Design review of a minibinder against a bacterial DUF4375 protein

The target is a bacterial DUF4375 domain-containing protein, possibly represented here by a single domain. Its binding site is a largely helical surface with an acidic centre and aromatic loop residues on either side.

Target sequence: MDDLRTLCEKYRDLDVESKFASISDDIWKLGSIEKIKDEVSAETFTFHVAVNMIGNWKGDGWDFIFYEGRALLPYIPDTLSRLGLVEIKDAFEETLSVFPDFASDCDEEVYTDVANFLINPRFKVADERLNAISKEERRALSAAYHKGVQRLDDLSEKLWGYGAEEDGWKNVLDYLNSFVLGGSSSQQV

Starting design, an 86-residue minibinder: GSEELKRQLQAHIFEEPLPKFPGYMEVVHKLTDFRVEQLKSRMAKFVTRNVYYNFADFPLPDEDFLRVLQEVLDELKAYVEEAHAQ

The two are predicted to dock like this:
């Protein structure tokens, strides 16, 4: 795999979003998110997670964690920290604290039940551990999730939403420039 | 019934609650077609989650509830498209 500087050069003529998507597509050719983590530098991994996190957020809001974003969950807090986004990191961790412990290590069917359990309290779910939770407690957990995601979306809108600096990519651009400038006197990426 | 839910959803979406997106409607005419599709998707998902939460106990079978919600989400998307075309 080419390093991140080489990938940035490969796609230098694209607009920022297209460039970042193209670099991320090349990184995905390595395989699963876990394999990517093992095979690329910490800086490249942070970039990859950030591009996918922000890209999915733009289309789905923070509910993206129940869709294609599940695989990113273990890596989002560290990525947010490395981007200097401590307030969003804290809100994210608080929102995830609502999830049952088993949600971190369950199959997709059970994970879909967790999503339905939290997002839509009128829906029945199949998982027995979720059904053991009282209706009153379920409503409280759903309310806490709703409040957490609203706060996450409000914070993210300022940074990644429409009208945000660099079409919402400034945090990633600043990260790339700090990494490149720290290792080189060459031009901005 | 269905007609009452629809009236309540339309009020919830169009008459007061979209204050979370006033900046979007100010800039929607400047967005690319791709960005308008992202905006429609994100607004629809916000509304869906808020409706599921705020209308959880509305006395209507789930099939009818979801059908009415989809009708109103289609209206929301059309509203955004019309503003974009201006």
């Amino acid at each position: 795999m080419d390093d991140l500087r080489t990938l940035c050069e490969k796609y230098r003529d694209l607009d920022v979003e297209s460039k970042f998507a193209s670099i991320s597509d090349d990184i995905w050719k390595l395989g699963s998110i876990e394999k990517i983590k093992d095979e690329v530098s910490a800086e490249t991994f942070t970039f990859h997670v950030a591009v996918n996190m922000i890209g999915n957020w733009k289309g789905d809001g923070w509910d993206f964690i129940f869709y294609e974003g599940r695989a990113l969950l273990p890596y989002i807090p560290d990525t947010l920290s490395r981007l200097g986004l401590v307030e969003i990191k804290d809100a994210f961790e608080e929102t995830l604290s609502v999830f049952p412990d088993f949600a971190s290590d369950c199959d997709e069917e059970v994970y879909t039940d967790v999503a339905n359990f939290l997002i839509n309290p009128r829906f029945k779910v199949a998982d027995e551990r979720l059904n053991a939770i009282s209706k009153e407690e379920r409503r409280a957990l759903s309310a806490a999730y709703h409040k957490g995601v609203q706060r996450l979306d409000d914070l993210s809108e300022k940074l990644w939403g429409y009208g945000a600096e660099e079409d919402g990519w400034k945090n990633v651009l600043d990260y790339l420039n700090s990494f490149v400038l720290g290792g080189s006197s060459s031009q901005q990426v | 019934g269905s007609e009452e839910l629809k009236r309540q959803l339309q009020a919830h979406i169009f008459e007061e609650p979209l204050p979370k997106f006033p900046g979007y409607m100010e800039v929607v005419h400047k967005l690319t077609d791709f960005r308008v599709e992202q905006l429609k998707s994100r607004m629809a998902k916000f509304v869906t989650r808020n409706v599921y939460y705020n209308f959880a106990d509305f006395p209507l079978p789930d099939e009818d509830f979801l059908r009415v919600l989809q009708e109103v989400l289609d209206e929301l998307k059309a509203y955004v498209e019309e503003a974009h075309a201006q």

All structures here are predicted, and every binding outcome is inferred from them without measurement.

The binder's third helix crosses the site, pairing Arg42, Lys45 and Arg49 with target carboxylates. Its early turns meet target Tyr162, while the following loop and fourth helix meet target Arg122 and Phe123. Each mutant is made from the working design, the best binder so far, and compared with it.

The Arg49Tyr mutant is predicted to bind far less tightly than the starting design. Binder Arg49, in the third helix, forms salt bridges with target Asp63 and Asp153 and rests against Val149. The mutant cannot be placed reliably, plausibly because a neutral ring cannot replace a long cation between those carboxylates.

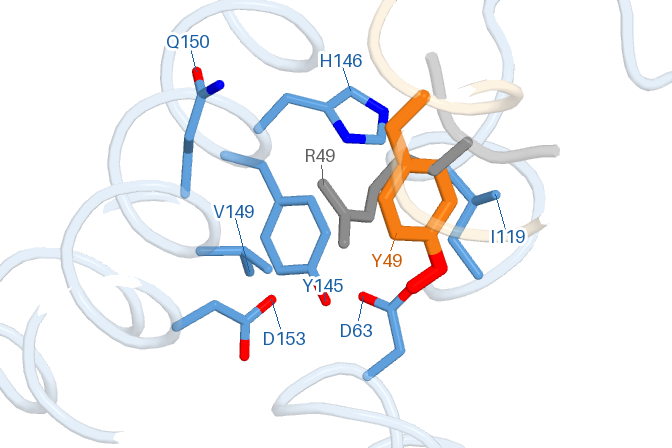
Arg49Tyr near target Asp63, Val149 and Asp153, with the old side chain gray, the new one orange and target residues blue. Each close-up shows one of several predicted models, with close polar atoms joined by dashes; the text counts only contacts that most of the models share.

For Phe46Val, predicted binding improves, and this mutant becomes the working design. Both side chains at this third-helix position only graze target Asp153, so the contacts do not explain why the smaller one does better.

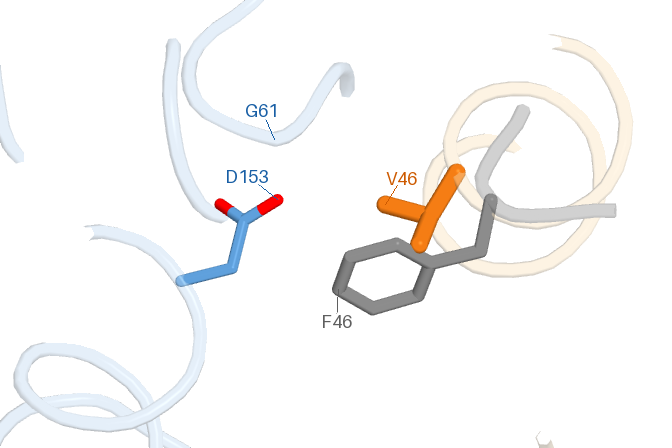
Phe46Val beside target Gly61 and Asp153.

With Arg35Gln/Lys45His/Tyr53Phe, computed affinity falls sharply. Along the binder's third helix, Arg35 pairs with target Glu17 and Asp167, Lys45 pairs with target Asp60, and Tyr53 lies against target Ser142, Ala143 and His146. No dependable binding mode emerges. Reduced positive charge may contribute, but the mutations cannot be judged separately.

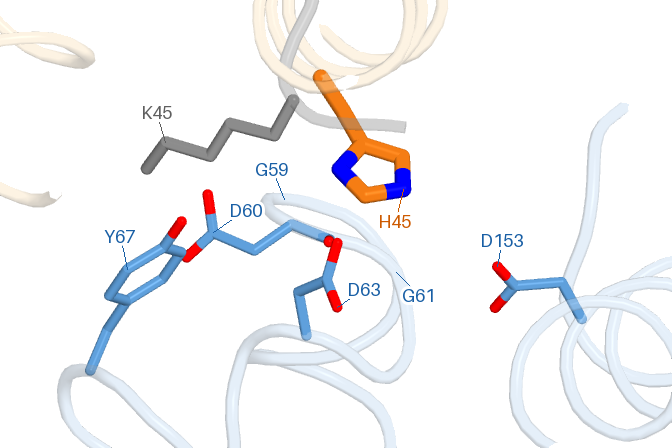
Lys45His with target Asp60, Asp63 and Tyr67.

The Lys45His/Tyr52His/Asp57Gln mutant is expected to bind much more weakly than the working design. In the third helix, His45 trades the salt bridge to target Asp60 for a hydrogen bond. His52 retains tyrosine's packing on target Ile119, Asn120 and Phe123 and adds a hydrogen bond to Asn120, while loop residue Gln57 gives up the salt bridge to target Arg139. The binder shifts, and its Arg35 separates from target Glu17. The new hydrogen bonds apparently fail to offset these changes.

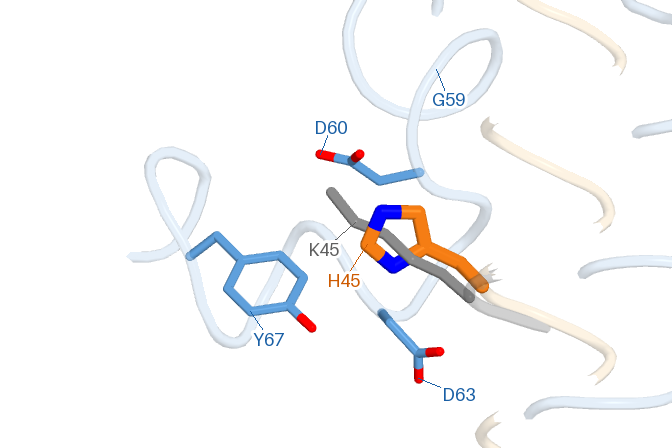
Lys45His among target Gly59, Asp60, Asp63 and Tyr67.

For Asp57Ser/Pro61Ile/Phe65Leu, modelled binding is greatly weakened. The mutations remove the binder loop's charge pairing with target Arg139, a loop proline that skims target Arg122, and a fourth-helix ring that leans on that arginine. Lost attraction and a looser loop are both possible causes, but there is no trustworthy complex to inspect.

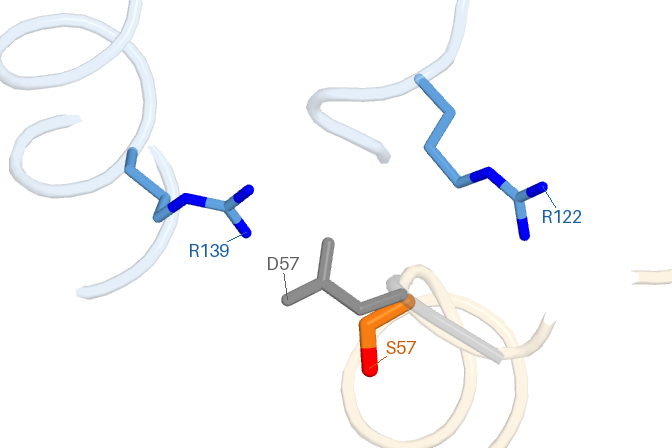
Asp57Ser with target Arg122 and Arg139.

With Tyr24Asp/Leu39Ala/Lys45His, predicted affinity is much worse. Binder Tyr24, in the second helix, and Leu39, in the third, both pack against target Tyr162. Asp24 makes no lasting contact, Ala39 hardly reaches the ring, and binder Arg35 also loses hold of it. His45 hydrogen-bonds to target Asp60 in place of the salt bridge. Uncovering target Tyr162 is a likely cost.

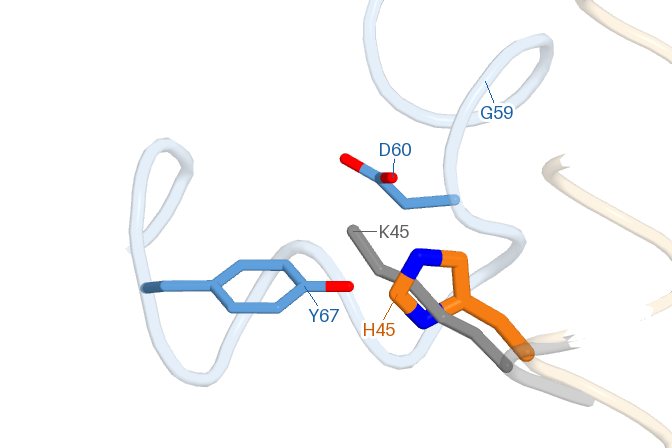
Lys45His beside target Gly59, Asp60 and Tyr67.

The Lys20Arg/Leu31Lys/Leu39Lys mutant is predicted to bind far less tightly. Binder loop residue Lys20 only brushes target Gln150 and Glu157, whereas Leu31, also in a loop, and Leu39 give target Tyr162 nonpolar neighbours. The mutant has no convincing placement, perhaps because charged lysines suit that packing poorly.

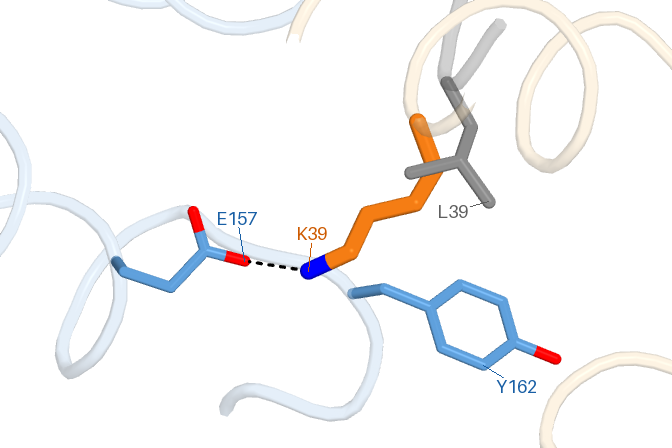
Leu39Lys near target Glu157 and Tyr162.

For Asn50Glu, predicted binding is about unchanged, and the mutation is not kept. The third-helix asparagine scarcely reaches target His146 and Gln150, while the longer glutamate hydrogen-bonds to both. The cost of drawing a carboxylate out of water may cancel the gain.

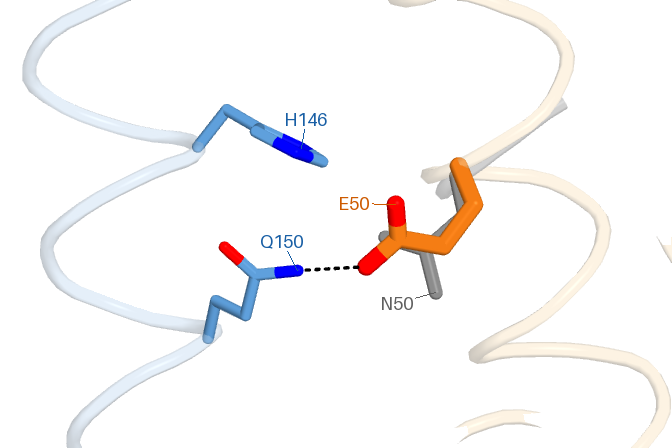
Asn50Glu with target His146 and Gln150.

With Tyr53Phe alone, computed affinity worsens. The ring still lies on target Ser142, Ala143 and His146 without its hydroxyl. The losses appear elsewhere: binder Arg35 drops its backbone hydrogen bond to target Tyr162, and binder Gln38 and Phe65 leave target Lys58 and Arg122, respectively. The local contacts do not explain these distant changes.

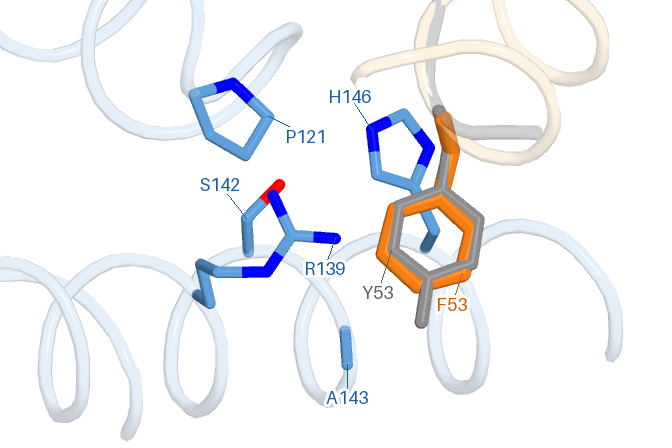
Tyr53Phe with target Arg139, Ser142, Ala143 and His146.

The Leu39Val/Arg42Tyr/Ala56Gln mutant is expected to bind much less tightly. Binder Arg42 lies along target Trp57, Lys58, Gly59 and Gly61, hydrogen-bonds to the backbone there and forms a salt bridge with Glu157. Tyrosine keeps only the glycine contacts. Val39 loses a backbone hydrogen bond to target Tyr162, from which binder Leu31 also withdraws, while loop residue Gln56 preserves its backbone bond to target Arg122. Losing the arginine looks costly, though its effect is not isolated.

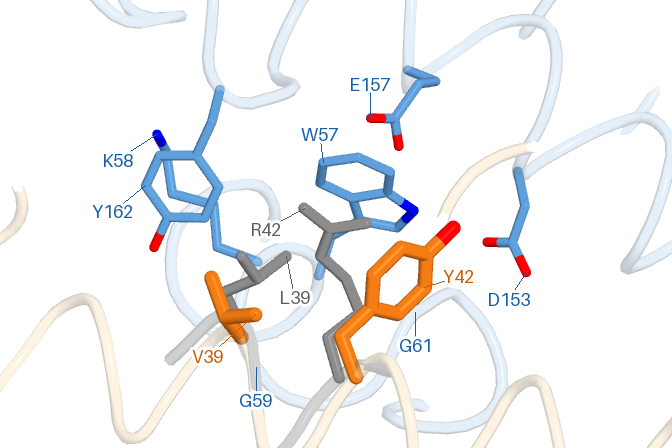
Arg42Tyr and Leu39Val with target Trp57, Lys58, Glu157 and Tyr162.

For Gln38Met/Tyr53Phe, modelled binding weakens severely. Binder Gln38, in the third helix, sits against target Lys58, and methionine removes its polar amide. Tyr53Phe alone costs less on the same working design, suggesting that methionine adds to the damage, but the complex is too uncertain to show how.

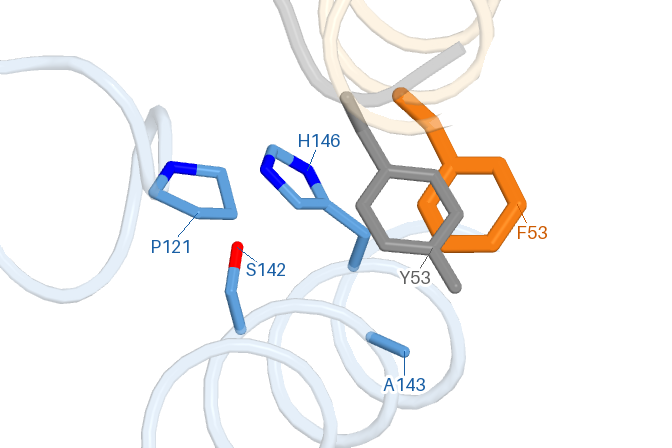
Tyr53Phe near target Pro121, Ser142, Ala143 and His146.

With Arg49Ile/Tyr53Asn/Ala56Asp, predicted affinity drops steeply. The binder loses its cation between target Asp63 and Asp153 and its ring against target His146, and gains an acid where its loop bonds to target Arg122. No reliable arrangement is found. The result agrees with Arg49Tyr, although all three mutations may contribute.

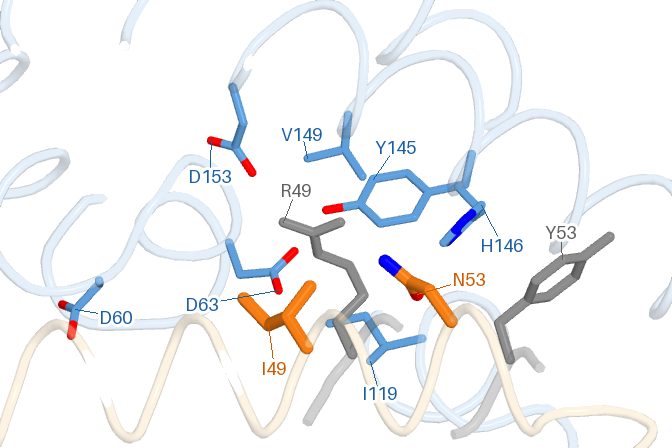
Arg49Ile and Tyr53Asn laid onto the working design's pose, with target Asp63, His146 and Asp153.

The Asn50Glu/Tyr53Phe mutant is predicted to bind more tightly, and both mutations join Phe46Val in the working design. Phe53 keeps its packing and now also meets target Arg139, including through a backbone hydrogen bond, while binder Arg35 settles against target Asp167. Glu50 has no persistent target contact. Neither mutation helps alone, so the benefit belongs to the pair, for reasons the contacts leave unclear.

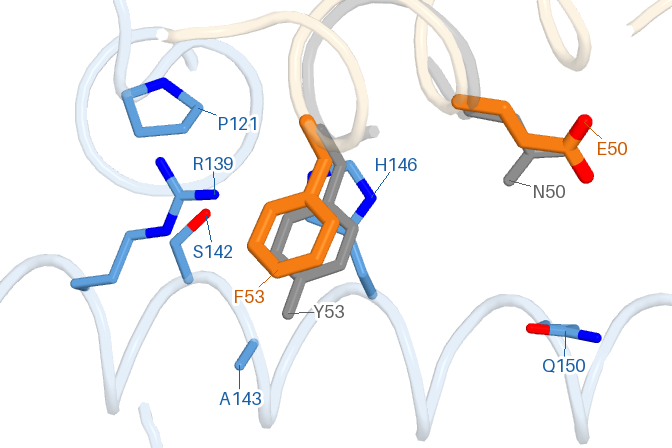
Asn50Glu and Tyr53Phe with target Arg139, Ser142, His146 and Gln150.

For Tyr24Asp/Arg35Gln/Lys45His, computed binding improves, and all three are carried forward. Asp24 gives up tyrosine's packing and sits near the like charge of target Glu157, but still hydrogen-bonds to the backbone of target Tyr162. Gln35 stays against that ring and exchanges a salt bridge with target Asp167 for a hydrogen bond to Glu17. His45 packs against target Asp60 and Tyr67 without a salt bridge. New packing may compensate, with binder Val27 on target Gly163 and binder Gln38 on target Gly59 and Tyr162. Each mutation appeared earlier in a much poorer mutant, so context seems to matter.

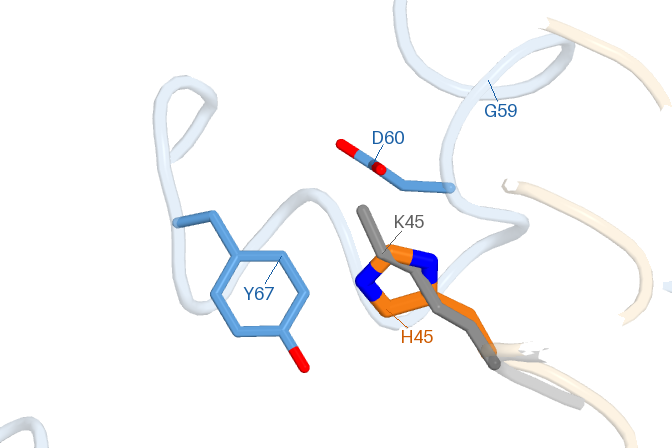
Lys45His with target Gly59, Asp60 and Tyr67.

With Pro17Leu/Gln38Met/Tyr52Phe, expected affinity is far lower. Binder loop position 17 has no stable target contact either way. Met38 keeps target Gly59 but exchanges Tyr162 for Lys58, and Phe52 keeps target Asn120 but exchanges Ile119 for Arg122. Binder Asp62 and Leu66 both leave target Phe123. Poorer packing at both ends of the site may explain the decline.

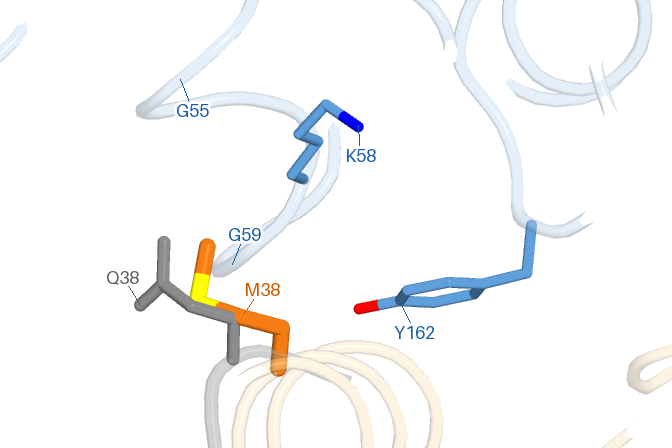
Gln38Met among target Gly55, Lys58, Gly59 and Tyr162.

The Gln35Phe mutant is predicted to bind far less tightly than the working design. Binder Gln35 hydrogen-bonds to target Glu17 while resting on Tyr162, and the mutant finds no credible fit. Arginine and glutamine can both donate hydrogen bonds, so a bulky ring without a donor probably suits this partly acidic spot poorly.

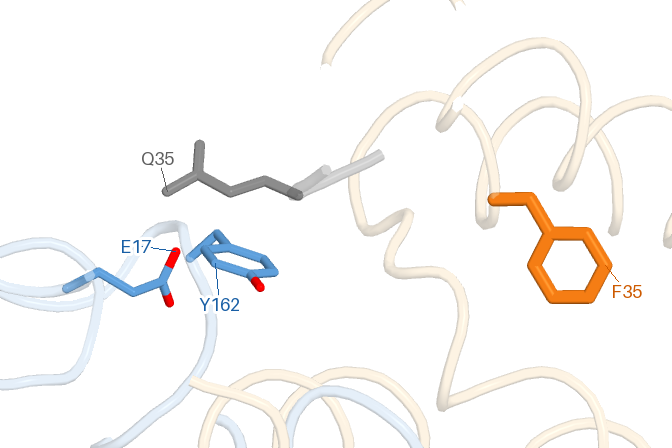
Gln35Phe laid onto the working design's pose, with target Glu17 and Tyr162.

The best design overall carries Tyr24Asp/Arg35Gln/Lys45His/Phe46Val/Asn50Glu/Tyr53Phe. It is predicted to bind far better than the start, and its interface is modelled with confidence.

Final sequence: GSEELKRQLQAHIFEEPLPKFPGDMEVVHKLTDFQVEQLKSRMAHVVTREVYFNFADFPLPDEDFLRVLQEVLDELKAYVEEAHAQ

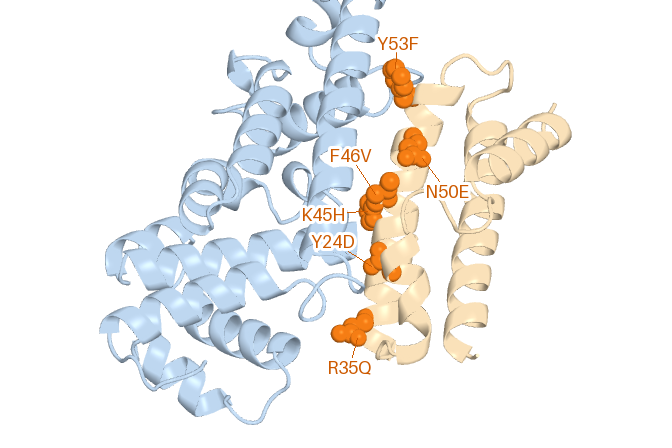
The whole final complex, with the target pale blue, the binder pale orange and side chains that differ from the start as orange spheres.

The predictions favor a helix that presents arginines to the acidic centre, with binder Arg49 reaching target Asp63 and Asp153 and binder Arg42 reaching target Glu157. The evidence is firmer for Arg49, which was also changed alone. Binder position 45 can do without a salt bridge in the right combination, and valine is preferred to phenylalanine at 46.

Around target Tyr162, they favor binder leucines at 31 and 39, glutamine at 38 and a hydrogen-bond donor at 35. At the other end, they favor binder Tyr52 against target Ile119 and an aromatic ring at 53 against target His146, with phenylalanine helping only alongside binder Glu50. The best design also keeps its Asp57 paired with target Arg139, and its loop backbone, Asp62, Phe65 and Leu66 around target Arg122 and Phe123.

The predictions argue against neutral replacements for the central arginines, phenylalanine at binder position 35, methionine at 38, and small or charged substitutes for the leucines beside target Tyr162. Several of these cautions rest on combined mutations, whose members may behave differently in another setting.